Side-chain substitutions in a minibinder against a PTS subunit IIA

Target, the Hungatella PTS system fructose subfamily transporter subunit IIA: MEKRMTGLIITGHGQFASGLVSALELLIGHQELLAAVDFESGQSWDTLMEHLKDAAGAMQTCDELLILCDMIGGSPYKCAAALTDADPRLTVLYGINLGMALELAIRCRMGLDHDAPALAGEMVATGKAQIGMYRSEPEKSDRKGQEDNLR

Starting minibinder, 83 residues: GPPLSEEAFDALEEMVDHIGDDEMGALEIMLSVVKKEVIEHGSPEVRAEFEEVKAIEDPAEFKRRFKEAFARLHEEVRARRAQ

The predicted pose of the binder on its target:
């Protein structure tokens, strides 16, 4: 049976992509099919497009490619979307955070589900779970604490 | 869906091993990702073990128990393939 392989390309403004890959590798170690494409100050659309094409081309053995963009509507997103016309392996996700990227990196090693709408829904849920505001927990009462403690 | 391949089990075990003992967020994401596979392919005993792991608050203990439960899942899948 032919082995299914999925590549992961992160792209974003400045060093968003390289920073995110750095964080991923800190957590789970080096991943061979994981690449960053930064959109640096002063870069043209054409240069960004060439870098994205180069990253996708370096993953010729992959059956599927995910491109993760920092935000909708920016140049990384628009370049990635344009590439879907030429490379049918591509799925483009946007608005990512580290939790979403980590889940996807793990899932790429497990073999991805090809149902793109389901994947998108799962990633939105993962991303939302990683967004919030710290709230202090109420101080336990002496009387209540005896029975309600998880001892 | 089909159970995880031997290559997938090996890859995930390497990833978990790399995750720091204090990285509860990453460990919880790993559990979340494998939960579907546990439900679809784990024995009742393995599924119960993963429910126990879910409740662990100490990251180092969570990681240790996760690795044990995942190794058992791996062993069960391997045994079924041999039949």
């Amino acid at each position: 049976m032919e082995k299914r392989m999925t590549g992961l390309i992160i792209t974003g403004h400045g060093q968003f992509a390289s920073g995110l890959v750095s964080a991923l590798e800190l957590l789970i170690g080096h991943q061979e099919l994981l690449a960053a494409v930064d959109f640096e100050s002063g870069q043209s659309w054409d240069t960004l497009m060439e870098h994205l094409k180069d990253a996708a081309g370096a993953m010729q053995t992959c059956d599927e490619l995910l491109i993760l963009c920092d935000m909708i509507g920016g140049s990384p997103y628009k370049c990635a979307a344009a590439l879907t016309d030429a490379d049918p392996r591509l799925t483009v996700l946007y608005g990512i955070n580290l939790g979403m990227a980590l889940e996807l990196a793990i899932r790429c090693r497990m073999g991805l589900d090809h149902d793109a709408p389901a994947l998108a829904g799962e990633m939105v849920a993962t991303g939302k779970a990683q967004i919030g505001m710290y709230r202090s927990e109420p101080e336990k009462s002496d009387r209540k604490g005896q029975e309600d403690n998880l001892r | 869906g089909p159970p995880l391949s031997e290559e997938a089990f090996d890859a995930l075990e390497e990833m978990v091993d790399h995750i720091g003992d204090d990285e509860m967020g990453a460990l919880e994401i790993m559990l979340s990702v494998v939960k579907k596979e546990v439900i679809e392919h784990g024995s009742p005993e393995v599924r119960a073990e993963f429910e126990e792991v879910k409740a662990i608050e100490d990251p180092a203990e969570f990681k240790r128990r996760f690795k044990e439960a995942f190794a058992r899942l791996h062993e069960e899948v391997r045994a079924r393939r041999a039949q």

The site on the target is largely helical. Leu27, Ile28, Leu102, Ile106 and Met110 provide a nonpolar surface, accompanied by the charged Glu103, Arg107 and Arg109 and by loop residues such as Gly29, Gln31 and Leu112. The binder meets it mainly with its first two helices and the loop between them.

All structures and binding effects here are computational predictions, not experimental measurements. Each variant is built from and compared with the reference, the best design so far, which is initially the starting sequence.

1. I19W replaces a binder loop isoleucine that rests against target Ile28. The I19W variant is predicted to bind less strongly. Trp19 hydrogen-bonds to the backbone of target Leu27, but the binder shifts, gaining some contacts and losing others, including that of its Leu4 with target Met110. The indole may be too bulky for the original arrangement.

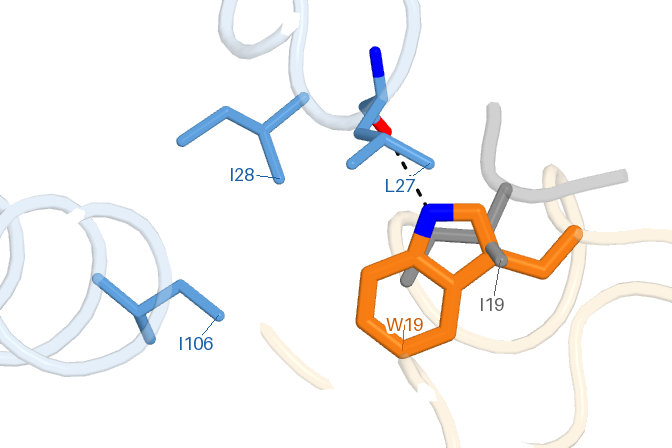
I19W beside target Leu27, Ile28 and Ile106, with the old side chain gray, the new one orange and target residues blue. Each close-up shows one of several predicted models, with close polar atoms joined by dashes; the text counts only contacts that most of the models share.

2. I19V shortens the same isoleucine, next to target Ile28, by one carbon. In the prediction, I19V seems to help binding, and this variant becomes the reference. Val19 only grazes target Leu27 and Ile28, but binder Ala8 and Ala11 now reach target Met110, and binder Glu14 forms a salt bridge with target Arg109. The smaller side chain probably lets helix 1 settle more favorably.

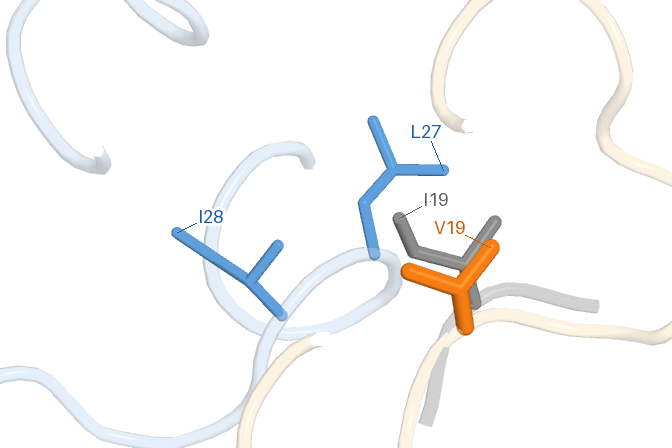
I19V with target Leu27 and Ile28.

3. A8S, H18Y, V19A and A55D enter together. Binder Ala8 touches target Met110, Val19 grazes Leu27 and Ile28, and Ala55 has no steady contact. Binder His18 lies against target Ile28 and Gly29 and hydrogen-bonds to the Glu25 and Gly29 backbones. With these installed, the design is expected to prove an inferior binder. Ser8 adds a hydrogen bond to the target's Met110 backbone, Tyr18 reaches Leu27 but loses the Gly29 bond, and Ala19 only brushes Leu27. No single substitution can be blamed.

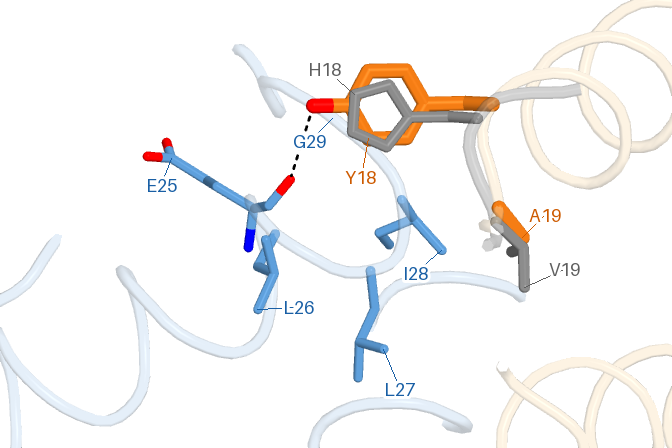
H18Y and V19A with target Glu25 through Gly29.

4. A8G removes the binder methyl group that touches target Met110. The modelled A8G variant binds about as strongly, and the reference keeps Ala8. Gly8 scarcely reaches that methionine, binder Ala11 loses contact with it, and binder His18 loses its bond to target Gly29. These contacts apparently contribute little.

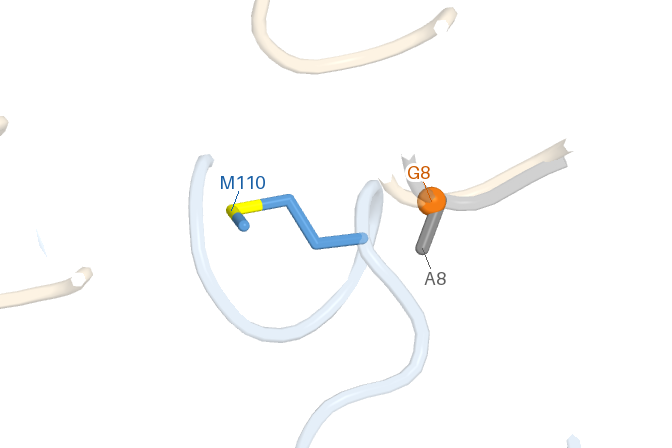
A8G with target Met110.

5. A11Y enlarges a helix 1 alanine that sits against target Arg109 and Met110. As computed, A11Y seems to hurt binding severely. Tyr11 hydrogen-bonds to target Gln31 and extends to Ile106, and binder Glu7 pairs with target Lys3, but the salt bridge from binder Glu14 to target Arg109 disappears. The ring may crowd a place where the helix needs to lie close.

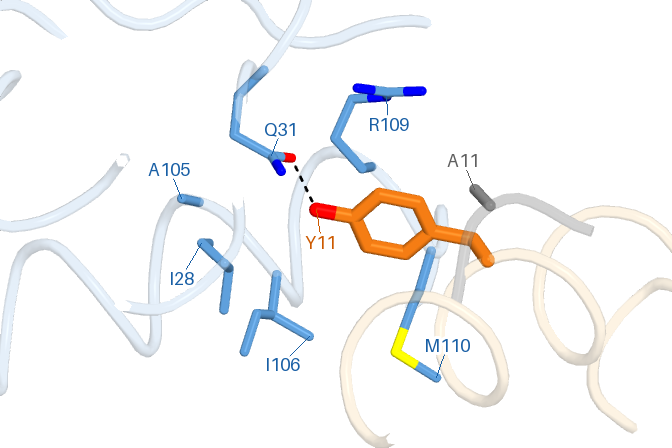
A11Y with target Gln31, Ile106, Arg109 and Met110.

6. H18F replaces the binder histidine that contacts target Ile28 and Gly29 and bonds to the Glu25 and Gly29 backbones. With H18F installed, the design is predicted to be a roughly equivalent binder, so His18 stays. Phe18 cannot form those side-chain hydrogen bonds but covers target Leu27, Ile28 and Gly29. Nonpolar contact plausibly makes up for the lost polar interactions.

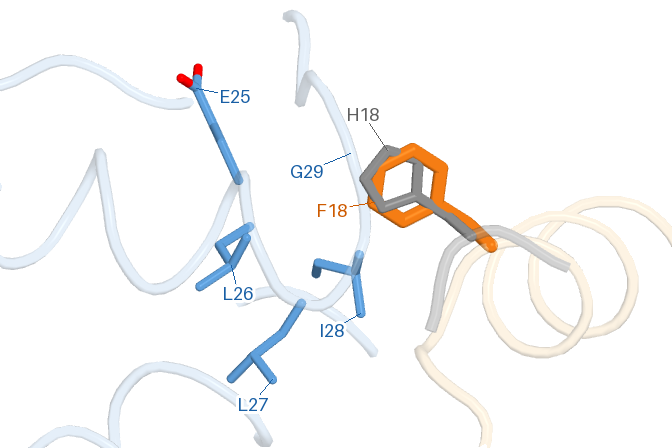
H18F with target Glu25 through Gly29.

7. V19Y exchanges the binder loop valine, in light contact with target Leu27 and Ile28, for tyrosine. The V19Y variant is expected to bind far less strongly. Tyr19 merely brushes target Leu27, and the contacts alone do not explain so large a loss. Together with I19W, the result suggests that this loop accommodates large rings poorly.

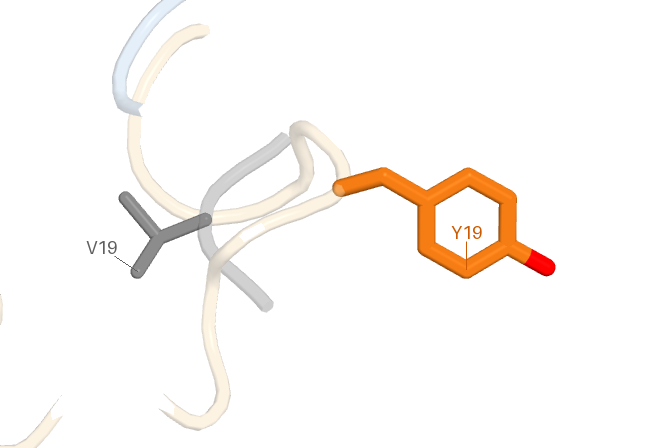
V19Y, with the old binder laid onto the new pose and no target residue near enough to draw.

8. M15V, V19Y, I29N and V33R alter both interface helices and their connecting loop. Binder Met15 lies against target Ile28, Ile106 and Arg109, and Val19 grazes Leu27 and Ile28. In helix 2, binder Ile29 meets target Gly99, Leu102 and Glu103, and Val33 meets Glu103, Ile106 and Arg107. This combination seems to hurt predicted binding greatly. The binder cannot be placed reliably, so its new contacts are unknown. Polar groups facing nonpolar surface may contribute, but V19Y is already very costly alone.

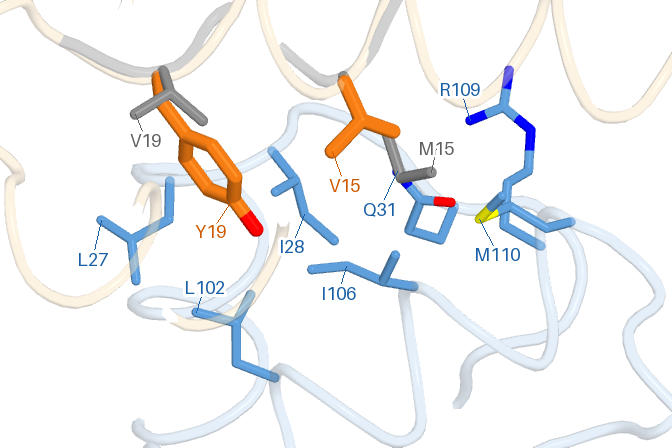
M15V and V19Y, with the variant laid onto the earlier design's pose beside target Leu27, Ile28, Ile106 and Arg109.

9. L4I moves the branch point of a leucine in the binder's N-terminal loop that touches target Met110 and Leu112. With L4I installed, the modelled design is about equivalent, and Leu4 stays. Ile4 only skims target Leu112. Elsewhere, binder Lys36 pairs with target Glu103 but also approaches the target's like-charged Arg107. Small gains and losses may cancel.

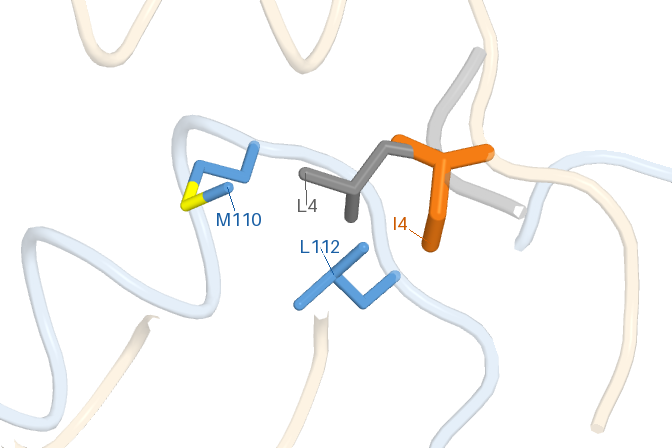
L4I with target Met110 and Leu112.

10. A11G, L12F, M15Y and H18L remodel helix 1. Binder Ala11 touches target Arg109 and Met110; Leu12 touches Met110; Met15 spans Ile28, Ile106 and Arg109; and His18 engages Glu25, Ile28 and Gly29. This variant is predicted to bind much less strongly. Phe12 gains target Ile106 and Tyr15 hydrogen-bonds to target Gln31, but Gly11 hardly reaches the target and Leu18 loses the hydrogen bonds to its backbone. Glycine may loosen the helix and tyrosine may crowd it, though their effects cannot be separated.

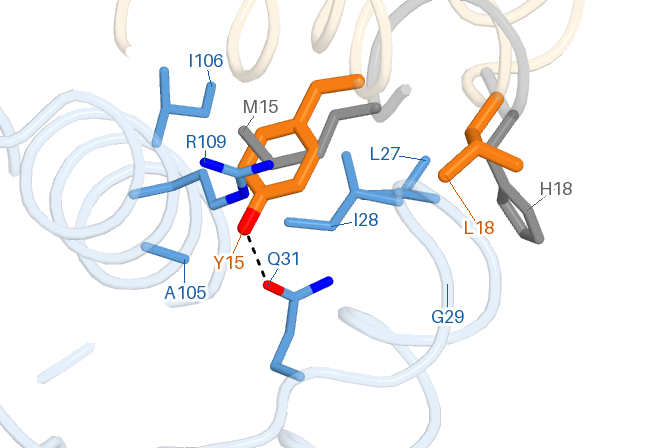
M15Y and H18L with target Ile28, Gly29, Gln31, Ile106 and Arg109.

11. E13R reverses the charge of a binder helix 1 residue with no lasting target contact. In the prediction, E13R seems binding-neutral, and it is not kept. Arg13 finds no steady partner either, probably because this position faces away from the site.

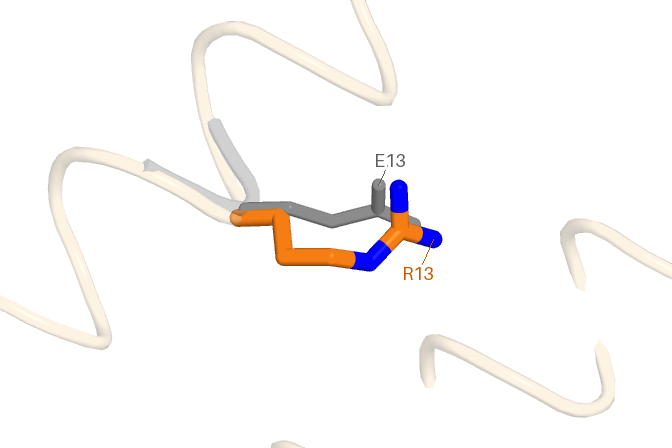
E13R, with no target residue near enough to draw.

12. L12F, S32R, E51A and L73H place a substitution in each binder helix. Leu12 rests on target Met110, Ser32 just reaches target Glu103, and Glu51 and Leu73 have no steady target contact. With these installed, the design is expected to prove a superior binder, and all four join Val19 in the new reference. Phe12 covers target Ile106 as well as Met110, and Arg32 forms a salt bridge with target Glu103, while binder Ala11 leaves Met110. Broader nonpolar contact and charge pairing are plausible causes, but no substitution is isolated.

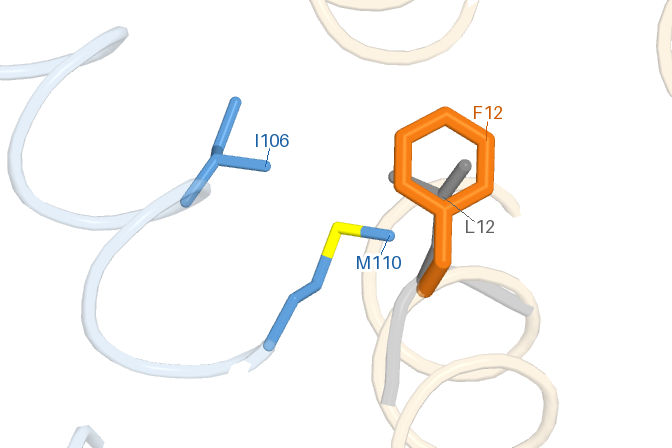
L12F with target Ile106 and Met110.

13. M15L, E23Q, R32A and V53I are combined. Binder Met15 contacts target Ile28, Ile106 and Arg109, Glu23 lies against target Leu27, Arg32 pairs with target Glu103, and Val53 has no steady partner on the target. The computed variant binds less strongly. Leu15 and Gln23 keep the same neighbors, but Ala32 loses the salt bridge, and binder His18 loses its bonds to the target's Glu25 and Leu26 backbones. The missing charge pair is a reasonable suspect, although the other substitutions may share the cost.

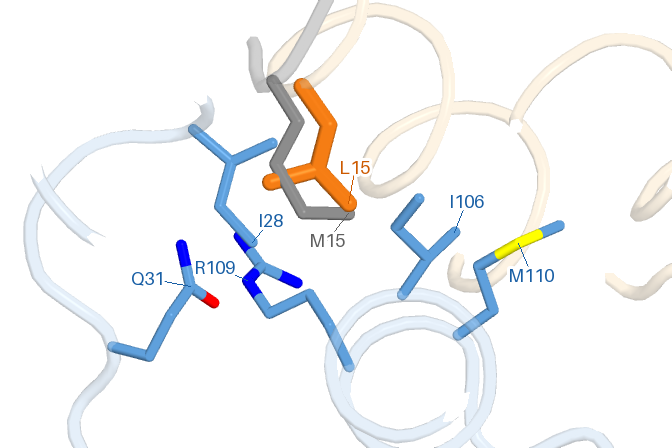
M15L with target Ile28, Ile106 and Arg109.

14. A11Y is now made in the reference carrying Phe12, where binder Ala11 touches target Arg109. As modelled, A11Y seems to hurt binding. Tyr11 again bonds to target Gln31 and spreads across Ile106, Arg109 and Met110. Binder Glu14 loses its salt bridge, and binder Met15 loses target Ile106 and Arg109. In both backgrounds, the ring appears to gain contacts at its neighbors' expense.

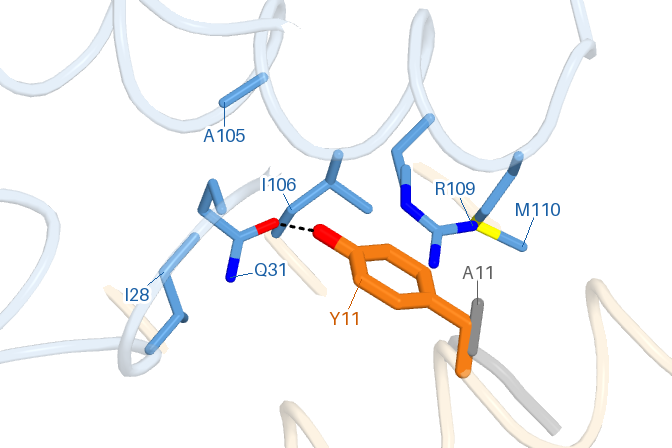
A11Y with target Gln31, Ile106, Arg109 and Met110.

15. L4I is made in the current reference, where binder Leu4 rests on target Met110. With L4I installed, the design is predicted to be a comparable binder, and the reference is unchanged. Ile4 lies against target Leu112 instead, apparently trading one peripheral nonpolar contact for another of similar value.

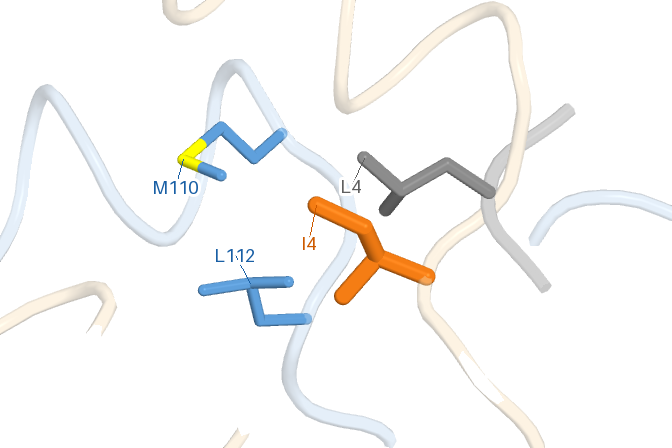
L4I beside target Met110 and Leu112.

16. M15D puts a short, charged side chain in place of the binder methionine spanning target Ile28, Ile106 and Arg109. The M15D variant is expected to bind less strongly. Asp15 keeps target Ile28, hydrogen-bonds to Gln31 and forms a salt bridge with Arg109, but no longer reaches Ile106. Binder His18 also loses its bonds to target Glu25 and Leu26. The new polar interactions probably fail to repay the lost packing and the cost of taking a carboxylate out of water.

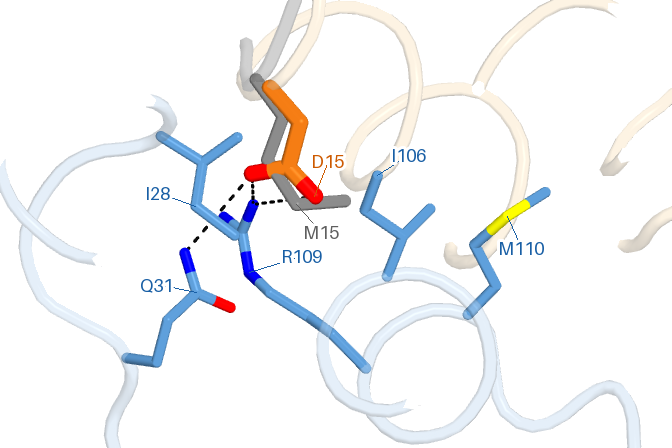
M15D with target Ile28, Gln31, Ile106 and Arg109.

The best design overall is variant 12, which carries L12F, I19V, S32R, E51A and L73H. It is predicted to bind far better than the starting design, and its interface is modelled with confidence.

Final sequence: GPPLSEEAFDAFEEMVDHVGDDEMGALEIMLRVVKKEVIEHGSPEVRAEFAEVKAIEDPAEFKRRFKEAFARHHEEVRARRAQ

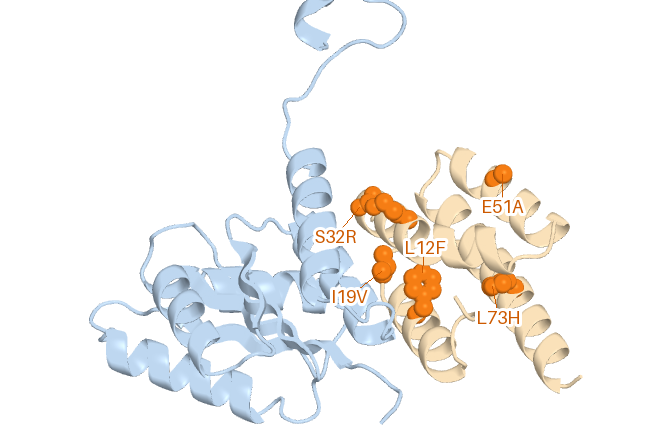
The final complex, with the target pale blue, the binder pale orange and side chains that differ from the start as orange spheres.

For this target, the predictions favor a nonpolar center flanked by complementary charges. Binder Phe12, Met15, Met30 and Val33 gather around target Ile106, with Phe12 also covering target Met110 and Met15 reaching target Ile28, while binder Ile29 lies against target Gly99, Leu102 and Glu103. At the edges, binder Glu14 pairs with target Arg109 and binder Arg32 with target Glu103. The support for Phe12 and Arg32 comes only from combined substitutions.

Elsewhere on the binder, the predictions favor alanine at position 11, valine at 19 and a ring at 18, where histidine and phenylalanine serve about equally. Positions 4, 8 and 13 tolerate the single substitutions tried. The choices to avoid are large aromatic side chains at 11 or 19 and aspartate at 15, even where they offer a new hydrogen bond or salt bridge.